# A minibinder on a bacterial Rho termination factor N-terminal domain-containing protein

The surface this minibinder covers is built mainly from β-strands of its target, a bacterial Rho termination factor N-terminal domain-containing protein, together with neighboring loops and helical segments.

Target sequence: MSEVDTETPVVQDELATLKHRADMLGISYHPSIGVEKLREKVRAALEEAAPATASQEEEPSVPEEETLAQKRVRLRKEAAALVRIRVTCMNPAKAEWEGEVFTAGNASVGSFRKYVPFNADEGWHVPNIIYKQMRDRQCQVFTTVRDSRGNSVRKGKLIREFAIEVLPQLTKAELEELARRQAMAGSID

Starting binder, 64 residues: QYYDVWIVKYKGNYELHVFDEDGFYYTDDQSKSLDDVLSFLRLKYGDNYRLKGYLLEYNELPFR

Modelled complex:
């Protein structure tokens, strides 16, 4: 029974993974911190950064008195604000890719990780923080020097990876019309 | 000027995670080939990075 050898590296990977998550969340820790203590710190930070905002209802408070908590909510709303886009991938190495997962965030607004399909003709909604990172995204491509007849030399360079078209957002009226049509289709006398 | 970077393995792909000087983090490259990600890292960042993690496997990431 020699199954132990295949499982040993996983333990060290967990601590390194937790340190990575802590760094992304802006959590301070001693370099000698143990797995259990770091796991608790990360869990606590995720609970604080993931407010119980599953409800669509915003606080009805008038902005005449913006607290620090309300400012944090506003900044998160601005980062999470949806942008409707159509994405074309310009990277030749991804010609067969149907889409990609993107991650963006900071300690103030938390972490966003979203799948974005390529060539979605109907558009796709992404958080503004994701859209901005996709806009700046670069990839490596190779070009062939066309001078030498005896030698073709490939040279790598960076290009913009995505061509992004920002589409008009669906209005509240358009969303309500869609919902009304669906209701009428499903239940008329 | 140094960027903190991580190489993350997720669902058969390799992701380059970057933490910039403004405290913003993001995936800056993704490929099925580890060599392609490493090539991108060297091409874009030269020597101006610190590799803080290598081949970290994520089953669960913080998401919103």
């Amino acid at each position: 029974m020699s199954e132990v050898d295949t499982e040993t590296p996983v333990v060290q990977d967990e601590l390194a993974t937790l340190k990575h998550r802590a760094d992304m969340l802006g959590i301070s820790y001693h370099p000698s911190i143990g797995v259990e203590k770091l796991r608790e710190k990360v869990r606590a930070a995720l609970e604080e950064a993931a407010p119980a905002t599953a409800s669509q209802e915003e606080e009805p408070s008038v902005p005449e008195e913006e607290t620090l908590a309300q400012k944090r909510v506003r900044l998160r709303k601005e980062a999470a604000a949806l942008v409707r886009i159509r994405v074309t991938c310009m990277n030749p190495a991804k010609a067969e890719w149907e889409g990609e997962v993107f991650t963006a965030g900071n300690a103030s607004v938390g972490s966003f990780r979203k799948y974005v399909p390529f060539n979605a003709d109907e558009g796709w909604h992404v958080p503004n923080i994701i859209y901005k990172q996709m806009r700046d995204r670069q990839c490596q491509v190779f070009t062939t020097v066309r001078d030498s007849r005896g030698n073709s030399v490939r040279k790598g360079k960076l290009i913009r990876e995505f061509a992004i078209e920002v589409l008009p957002q669906l209005t509240k009226a358009e969303l309500e019309e869609l919902a009304r049509r669906q209701a009428m289709a499903g239940s008329i006398d | 000027q140094y960027y903190d970077v991580w190489i993350v393995k997720y669902k058969g792909n390799y992701e380059l995670h970057v933490f910039d000087e403004d405290g913003f983090y993001y995936t800056d490259d993704q490929s099925k080939s580890l060599d392609d990600v490493l090539s991108f890292l060297r091409l874009k960042y030269g020597d101006n990075y610190r590799l803080k993690g290598y081949l970290l496997e994520y089953n669960e990431l913080p998401f919103r």

All structures here are models, and every effect on binding is a computed estimate that no experiment has tested.

Initially, the binder's third strand pairs with target Thr103 and Gly105, while its helix lies against target Gln138 to Gln140, Lys157 and Leu158. Each variant is built on, and compared with, the best design so far, called the incumbent. Mutations always refer to the binder.

## Thr27Val

Thr27Val is predicted to be a heavy loser for binding. In the incumbent, Thr27 pairs backbone to backbone with target Thr103, and its side chain also hydrogen-bonds to that residue's main chain. Valine keeps the shape but lacks the hydroxyl, which may be why the variant finds no reliable pose.

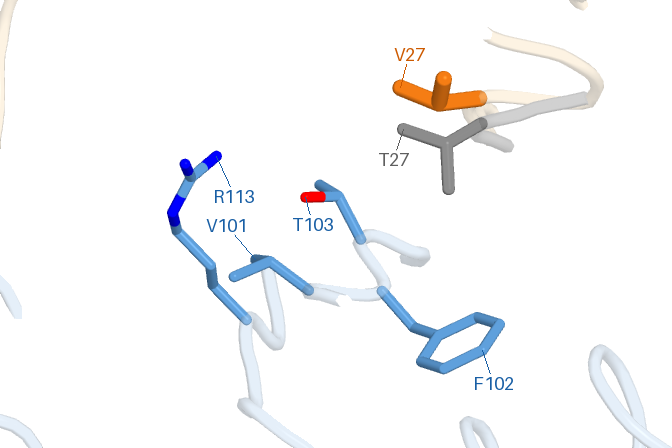
Thr27Val near target Val101, Phe102, Thr103 and Arg113, with the old side chain gray, the new one orange and target residues blue. Here and below, any dashes link polar atoms that lie close in one sampled model; the description keeps to bonds found in a majority of the models.

## Tyr10Phe and Arg64Ile

Together, Tyr10Phe and Arg64Ile sharply reduce predicted binding. On the first strand, position 10 loses its glancing contact with target Arg113, while the terminal isoleucine settles against target Leu46. Binder Thr27 and Gln30 lose hydrogen bonds to target Thr103, Lys94 and Val101. That loosening could explain the result, but neither mutation is isolated.

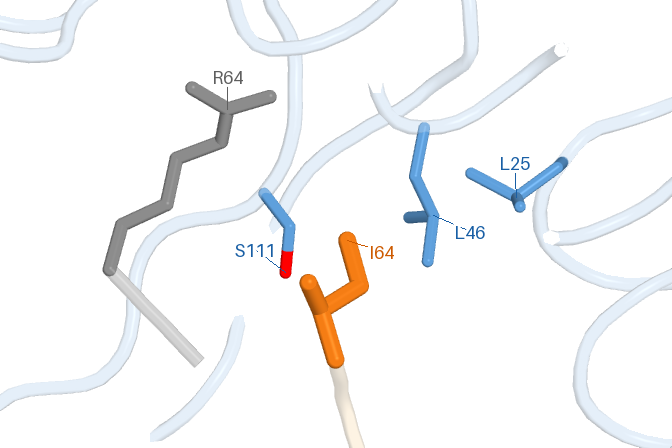
Arg64Ile with target Leu25, Leu46 and Ser111, the old binder laid onto the new pose.

## Asp4Tyr

For Asp4Tyr, the predicted verdict is improved binding. Neither side chain at this first-strand position touches the target steadily. The pose shifts, bringing binder Phe19 against target Met24 and separating binder His17 from target His20. The contacts offer no clear explanation, but the variant becomes the incumbent.

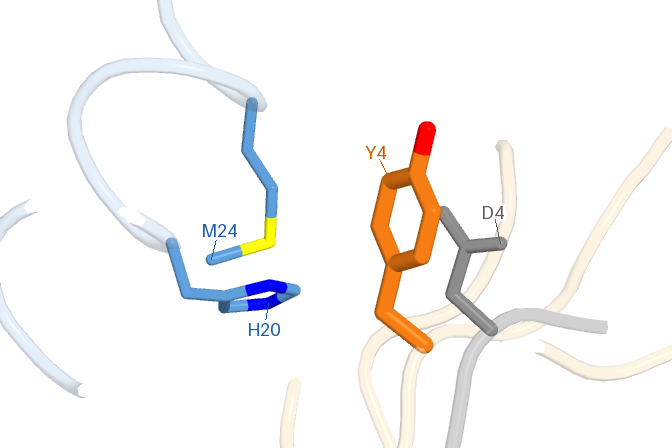
Asp4Tyr with target His20 and Met24.

## Phe24Thr and Asp28Glu

If Phe24Thr and Asp28Glu are made, binding is expected to be far poorer. Both lie on the pairing strand. Phe24 rests on target Asn106, which the smaller threonine only grazes, while Glu28 keeps the backbone hydrogen bond to target Arg137. The pose moves and binder Tyr25 leaves target Ser111. Either mutation could be responsible.

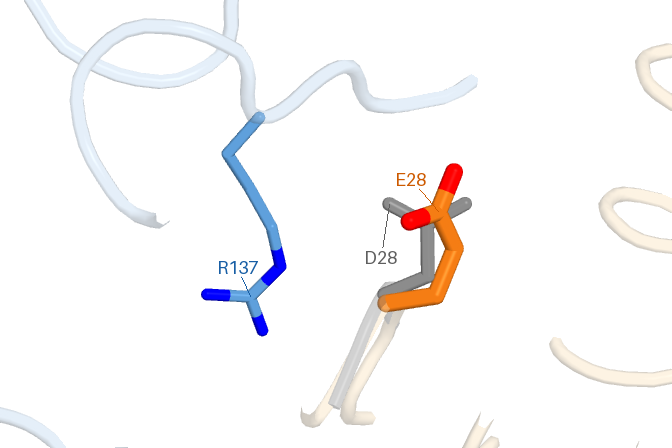
Asp28Glu with target Arg137, the old binder laid onto the new pose.

## Phe24Ile and Asp28Asn

Phe24Ile with Asp28Asn is a loser for predicted binding by a wide margin. No dependable pose emerges, so the fate of the contacts with target Asn106 and Arg137 is unknown. The pair removes both a flat aromatic ring and a negative charge near an arginine, and their effects cannot be separated.

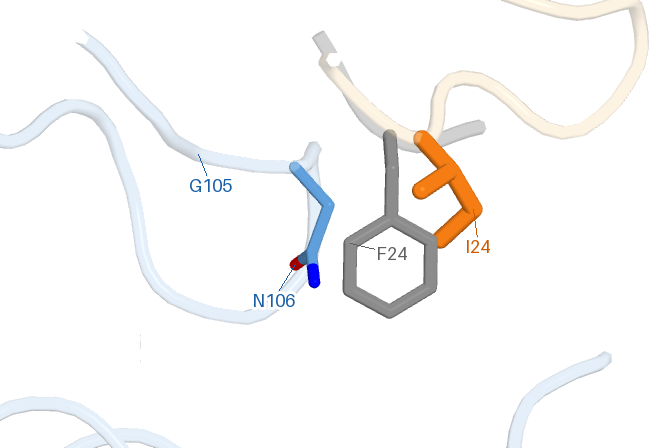
Phe24Ile with target Gly105 and Asn106, the variant laid onto the earlier design's pose.

## Lys52Phe and Tyr58Gln

The loop mutations Lys52Phe and Tyr58Gln greatly reduce modeled binding. Phenylalanine cannot keep the lysine's salt bridge to target Asp23 and only brushes target Pro9, Thr17 and His20. Glutamine gives up the tyrosine's contact with target Arg113. Aromatic rings make good partners for arginine, so that loss may contribute.

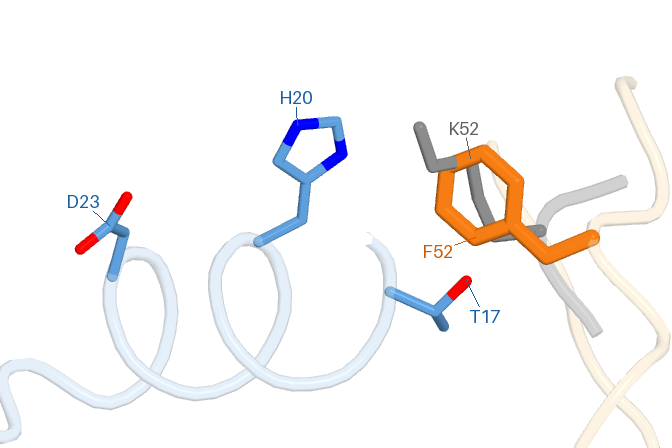
Lys52Phe with target Thr17, His20 and Asp23.

## Tyr26Thr and Asp29Tyr

For Tyr26Thr with Asp29Tyr, the prediction is much weaker binding. In the incumbent's pairing strand, Tyr26 covers target Ala104 and Gln133, and Asp29 lightly touches target Arg137. The variant has no trustworthy pose. Lost coverage at 26 and added bulk at 29 are both plausible causes.

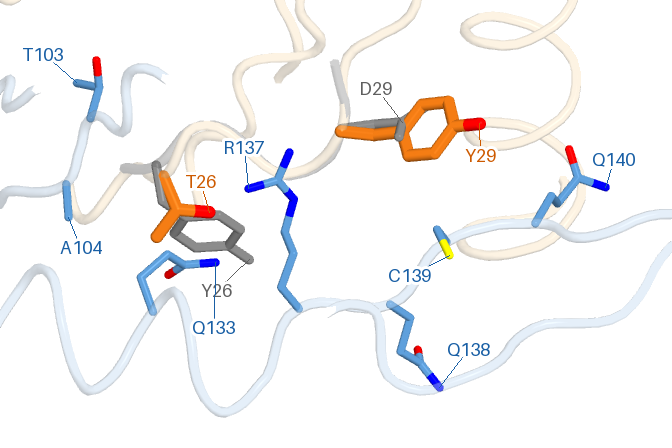
Tyr26Thr and Asp29Tyr with target Thr103, Ala104, Gln133 and Arg137 to Gln140, the variant laid onto the earlier design's pose.

## Asp28Glu and Glu57Gln

With Asp28Glu and Glu57Gln, binding is likely to be far poorer. Position 28 keeps its backbone bond to target Arg137, and loop position 57 has no lasting contact before or after. The shifted pose loses contacts with target Asp23 and Met24. Every variant replacing Asp28 has fared badly, which casts suspicion on that change, although each carries another mutation.

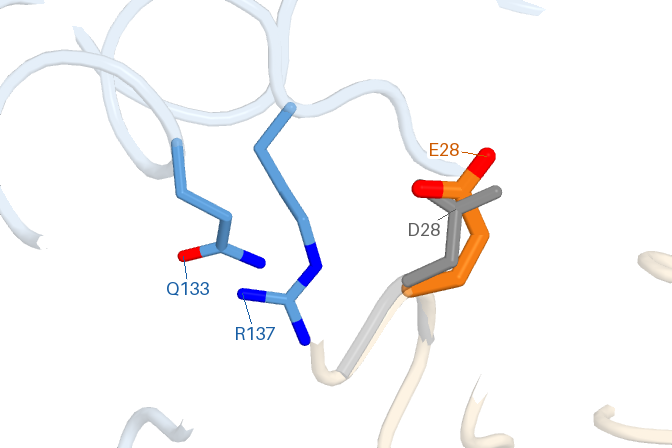
Asp28Glu with target Gln133 and Arg137.

## Glu57Asp

Glu57Asp is predicted to be neutral for binding, and the incumbent stays. The shorter acid likewise has no steady partner. Contacts with target Asp23 and Met24 disappear here too, suggesting that their loss alone does not explain the preceding result.

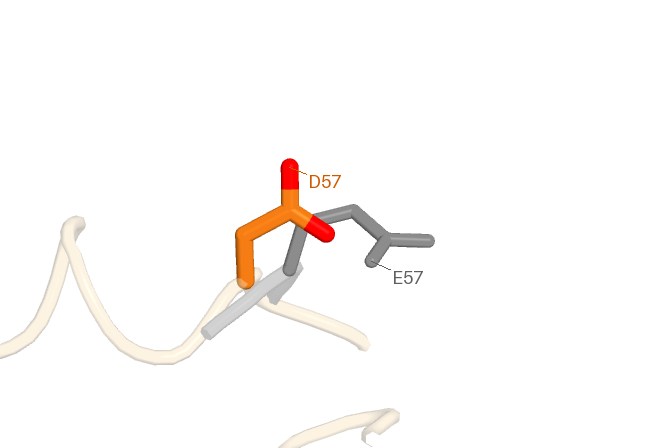
Glu57Asp, the old binder laid onto the new pose, with no target residue close enough to draw.

## Tyr25His

Tyr25His improves predicted binding. Tyrosine pairs through its backbone with target Gly105 and lies against Gly105, Asn106 and Ser111. Histidine keeps the pairing and leaves Asn106, but adds side-chain hydrogen bonds to Ser111 and the Gly105 backbone as the pose adjusts. A compact ring whose nitrogens can donate or accept hydrogen bonds seems to suit this polar site. This variant is the new incumbent.

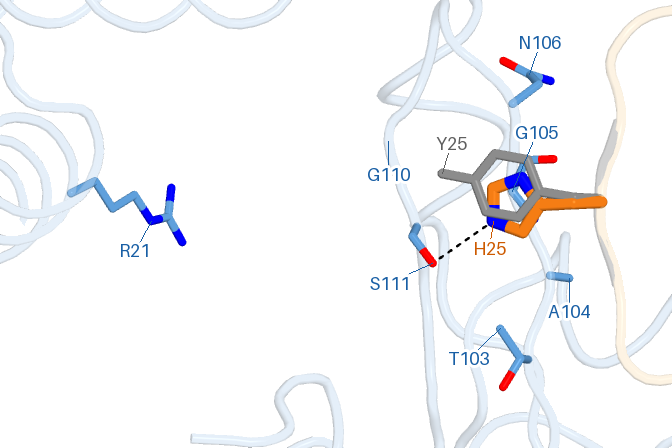
Tyr25His with target Arg21, Thr103 to Asn106, Gly110 and Ser111.

## Asp29Ser and Leu43Phe

For Asp29Ser with Leu43Phe, the computed verdict is improved binding. Serine, like aspartate, merely grazes target Arg137. On the helix, phenylalanine keeps leucine's contacts with target Gln140, Lys157 and Leu158 and also reaches Gly156. A broad ring may cover this patch better, though the credit cannot be divided. Both mutations are carried forward.

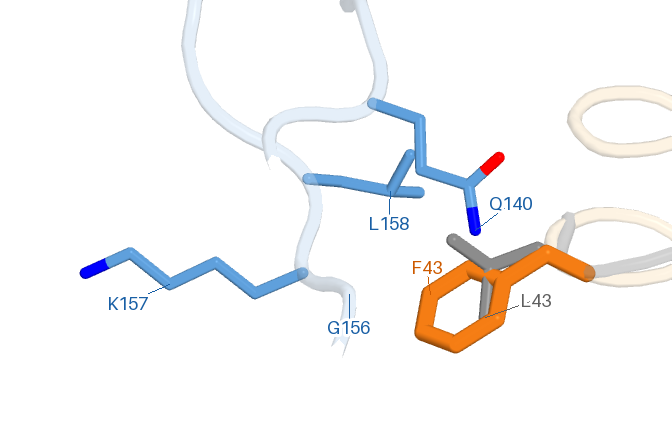
Leu43Phe with target Gln140, Gly156, Lys157 and Leu158, the old binder laid onto the new pose.

## Phe24Tyr

If Phe24Tyr is made, binding is expected to be comparable. The ring stays on target Asn106 and, in a shifted pose, also meets Ile129. Preserving the aromatic face may be what makes the added hydroxyl tolerable. The incumbent keeps Phe24.

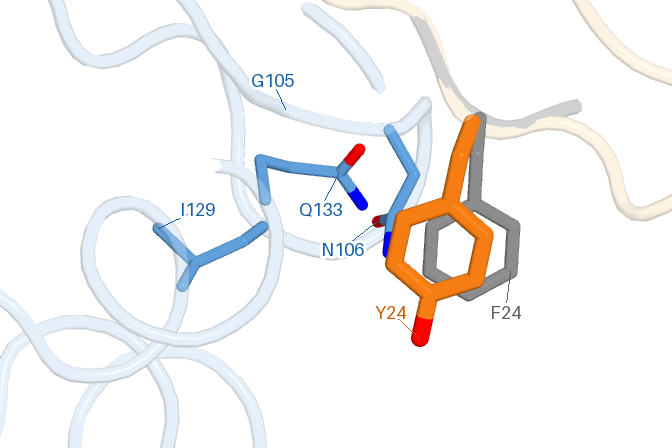
Phe24Tyr with target Gly105, Asn106, Ile129 and Gln133, the old binder laid onto the new pose.

## Phe40Gly

Phe40Gly is a predicted loser for binding. The helix phenylalanine nestles against target Gln138, Cys139 and Leu158, whereas glycine retains only the backbone hydrogen bond to Gln140. Binder Lys44 gains contact with Gln138 in the shifted pose, but apparently cannot make up for the ring. Glycine may also destabilize the helix.

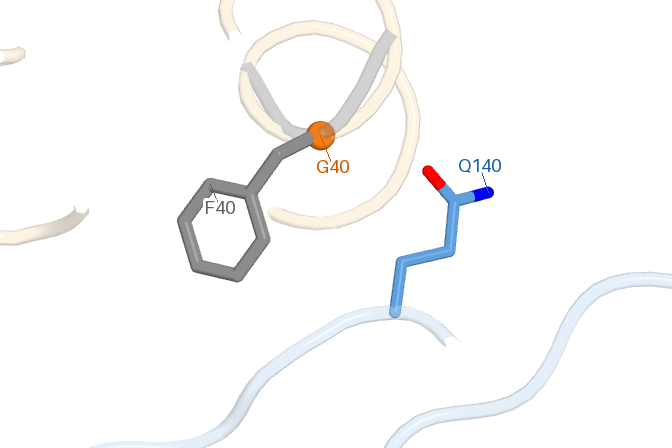
Phe40Gly with target Gln140, the old binder laid onto the new pose.

## Arg64Ile

Alone, Arg64Ile does essentially nothing to predicted binding and is not kept. Either terminal side chain just skims target Ser111. This points toward Tyr10Phe, or the combination, as the cause of the earlier loss, although the incumbent has since changed.

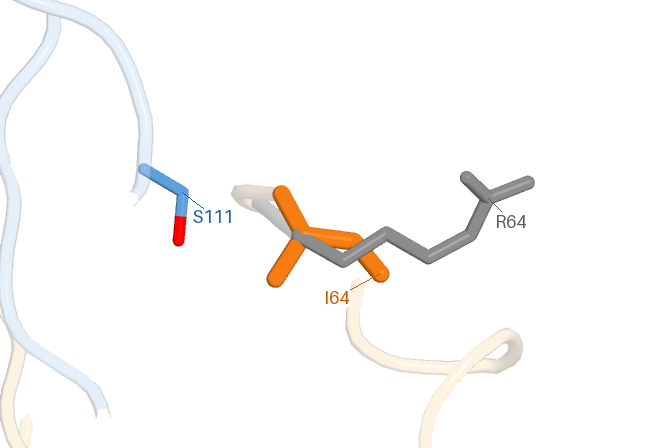
Arg64Ile with target Ser111.

## Glu15Asp

For Glu15Asp, the prediction is severely weakened binding. Glu15, on the second strand, forms a salt bridge with target Arg113. Aspartate has the same charge but is a methylene shorter and makes no stable contact. The pose shifts, and binder His25, Thr27 and Gln30 lose hydrogen bonds to target Gly105, Thr103 and Glu100. The bridge probably helps hold the pairing strand in place.

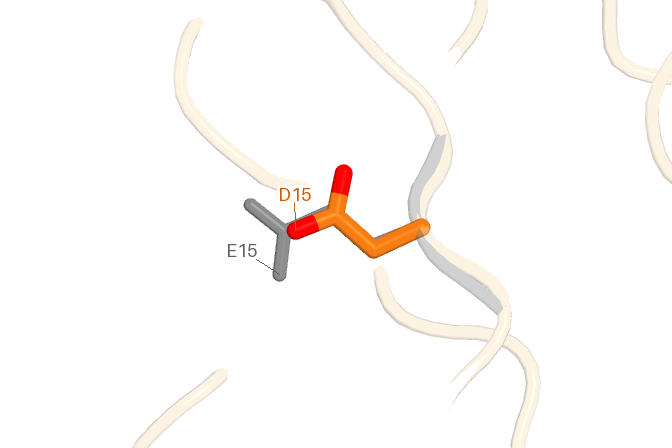
Glu15Asp, the old binder laid onto the new pose, with no target residue near enough to show.

## Phe24Tyr and Lys32Glu

With Phe24Tyr and Lys32Glu, binding is likely to be comparable. Tyrosine again preserves the contact with target Asn106. In the loop, glutamate rests on target Trp97, which lysine scarcely reaches. The closer contact brings no evident benefit, and neither mutation is retained.

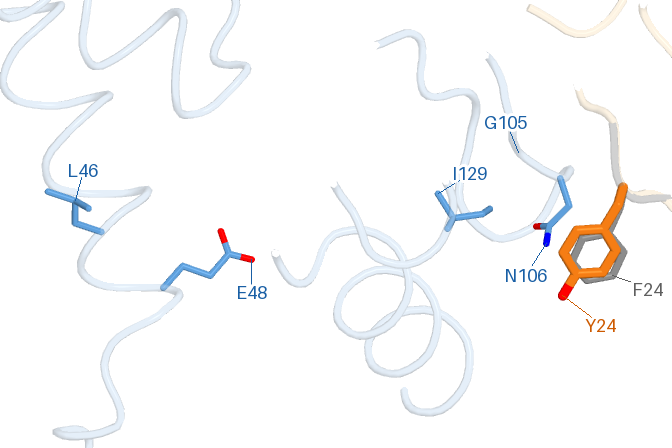
Phe24Tyr with target Leu46, Glu48, Gly105, Asn106 and Ile129.

## Asp22Phe

Asp22Phe is neutral for modeled binding and is not adopted. The loop aspartate has no consistent partner, and phenylalanine only brushes target Leu46 in an altered pose. The ring presumably buries too little surface to matter.

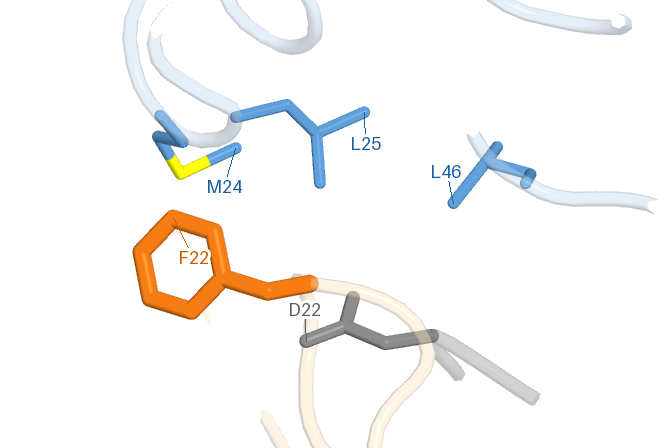
Asp22Phe with target Met24, Leu25 and Leu46.

## The resulting design

The best design carries Asp4Tyr, Tyr25His, Asp29Ser and Leu43Phe. It is predicted to bind far better than the starting binder, and its interface is modeled with confidence.

Final sequence: QYYYVWIVKYKGNYELHVFDEDGFHYTDSQSKSLDDVLSFLRFKYGDNYRLKGYLLEYNELPFR

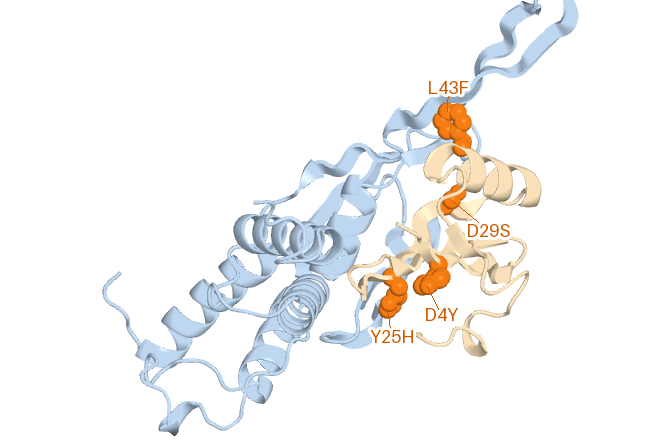
The final complex, with the target pale blue, the binder pale orange and side chains that differ from the start as orange spheres.

## What the target wants

The predictions favor a binder strand paired with target Thr103 and Gly105 and reinforced by polar side chains: threonine at binder position 27 and histidine at 25, the latter also bonding to target Ser111. Binder position 15 needs glutamate's reach to target Arg113. The helix favors a large hydrophobic side chain at 40, against target Gln138, Cys139 and Leu158, and accommodates phenylalanine at 43, a gain seen only alongside Ser29. Tyrosine at 4 is also favored, for reasons that remain unclear.

On weaker evidence from paired mutations, the models favor keeping an aromatic ring at binder position 24, aspartate at 28, and tyrosines at 10, 26 and 58. They count against removing the hydroxyl at 27, shortening the acid at 15 or stripping the side chain from 40. The substitutions tried at peripheral binder positions 22, 32, 57 and 64 offer no predicted gain.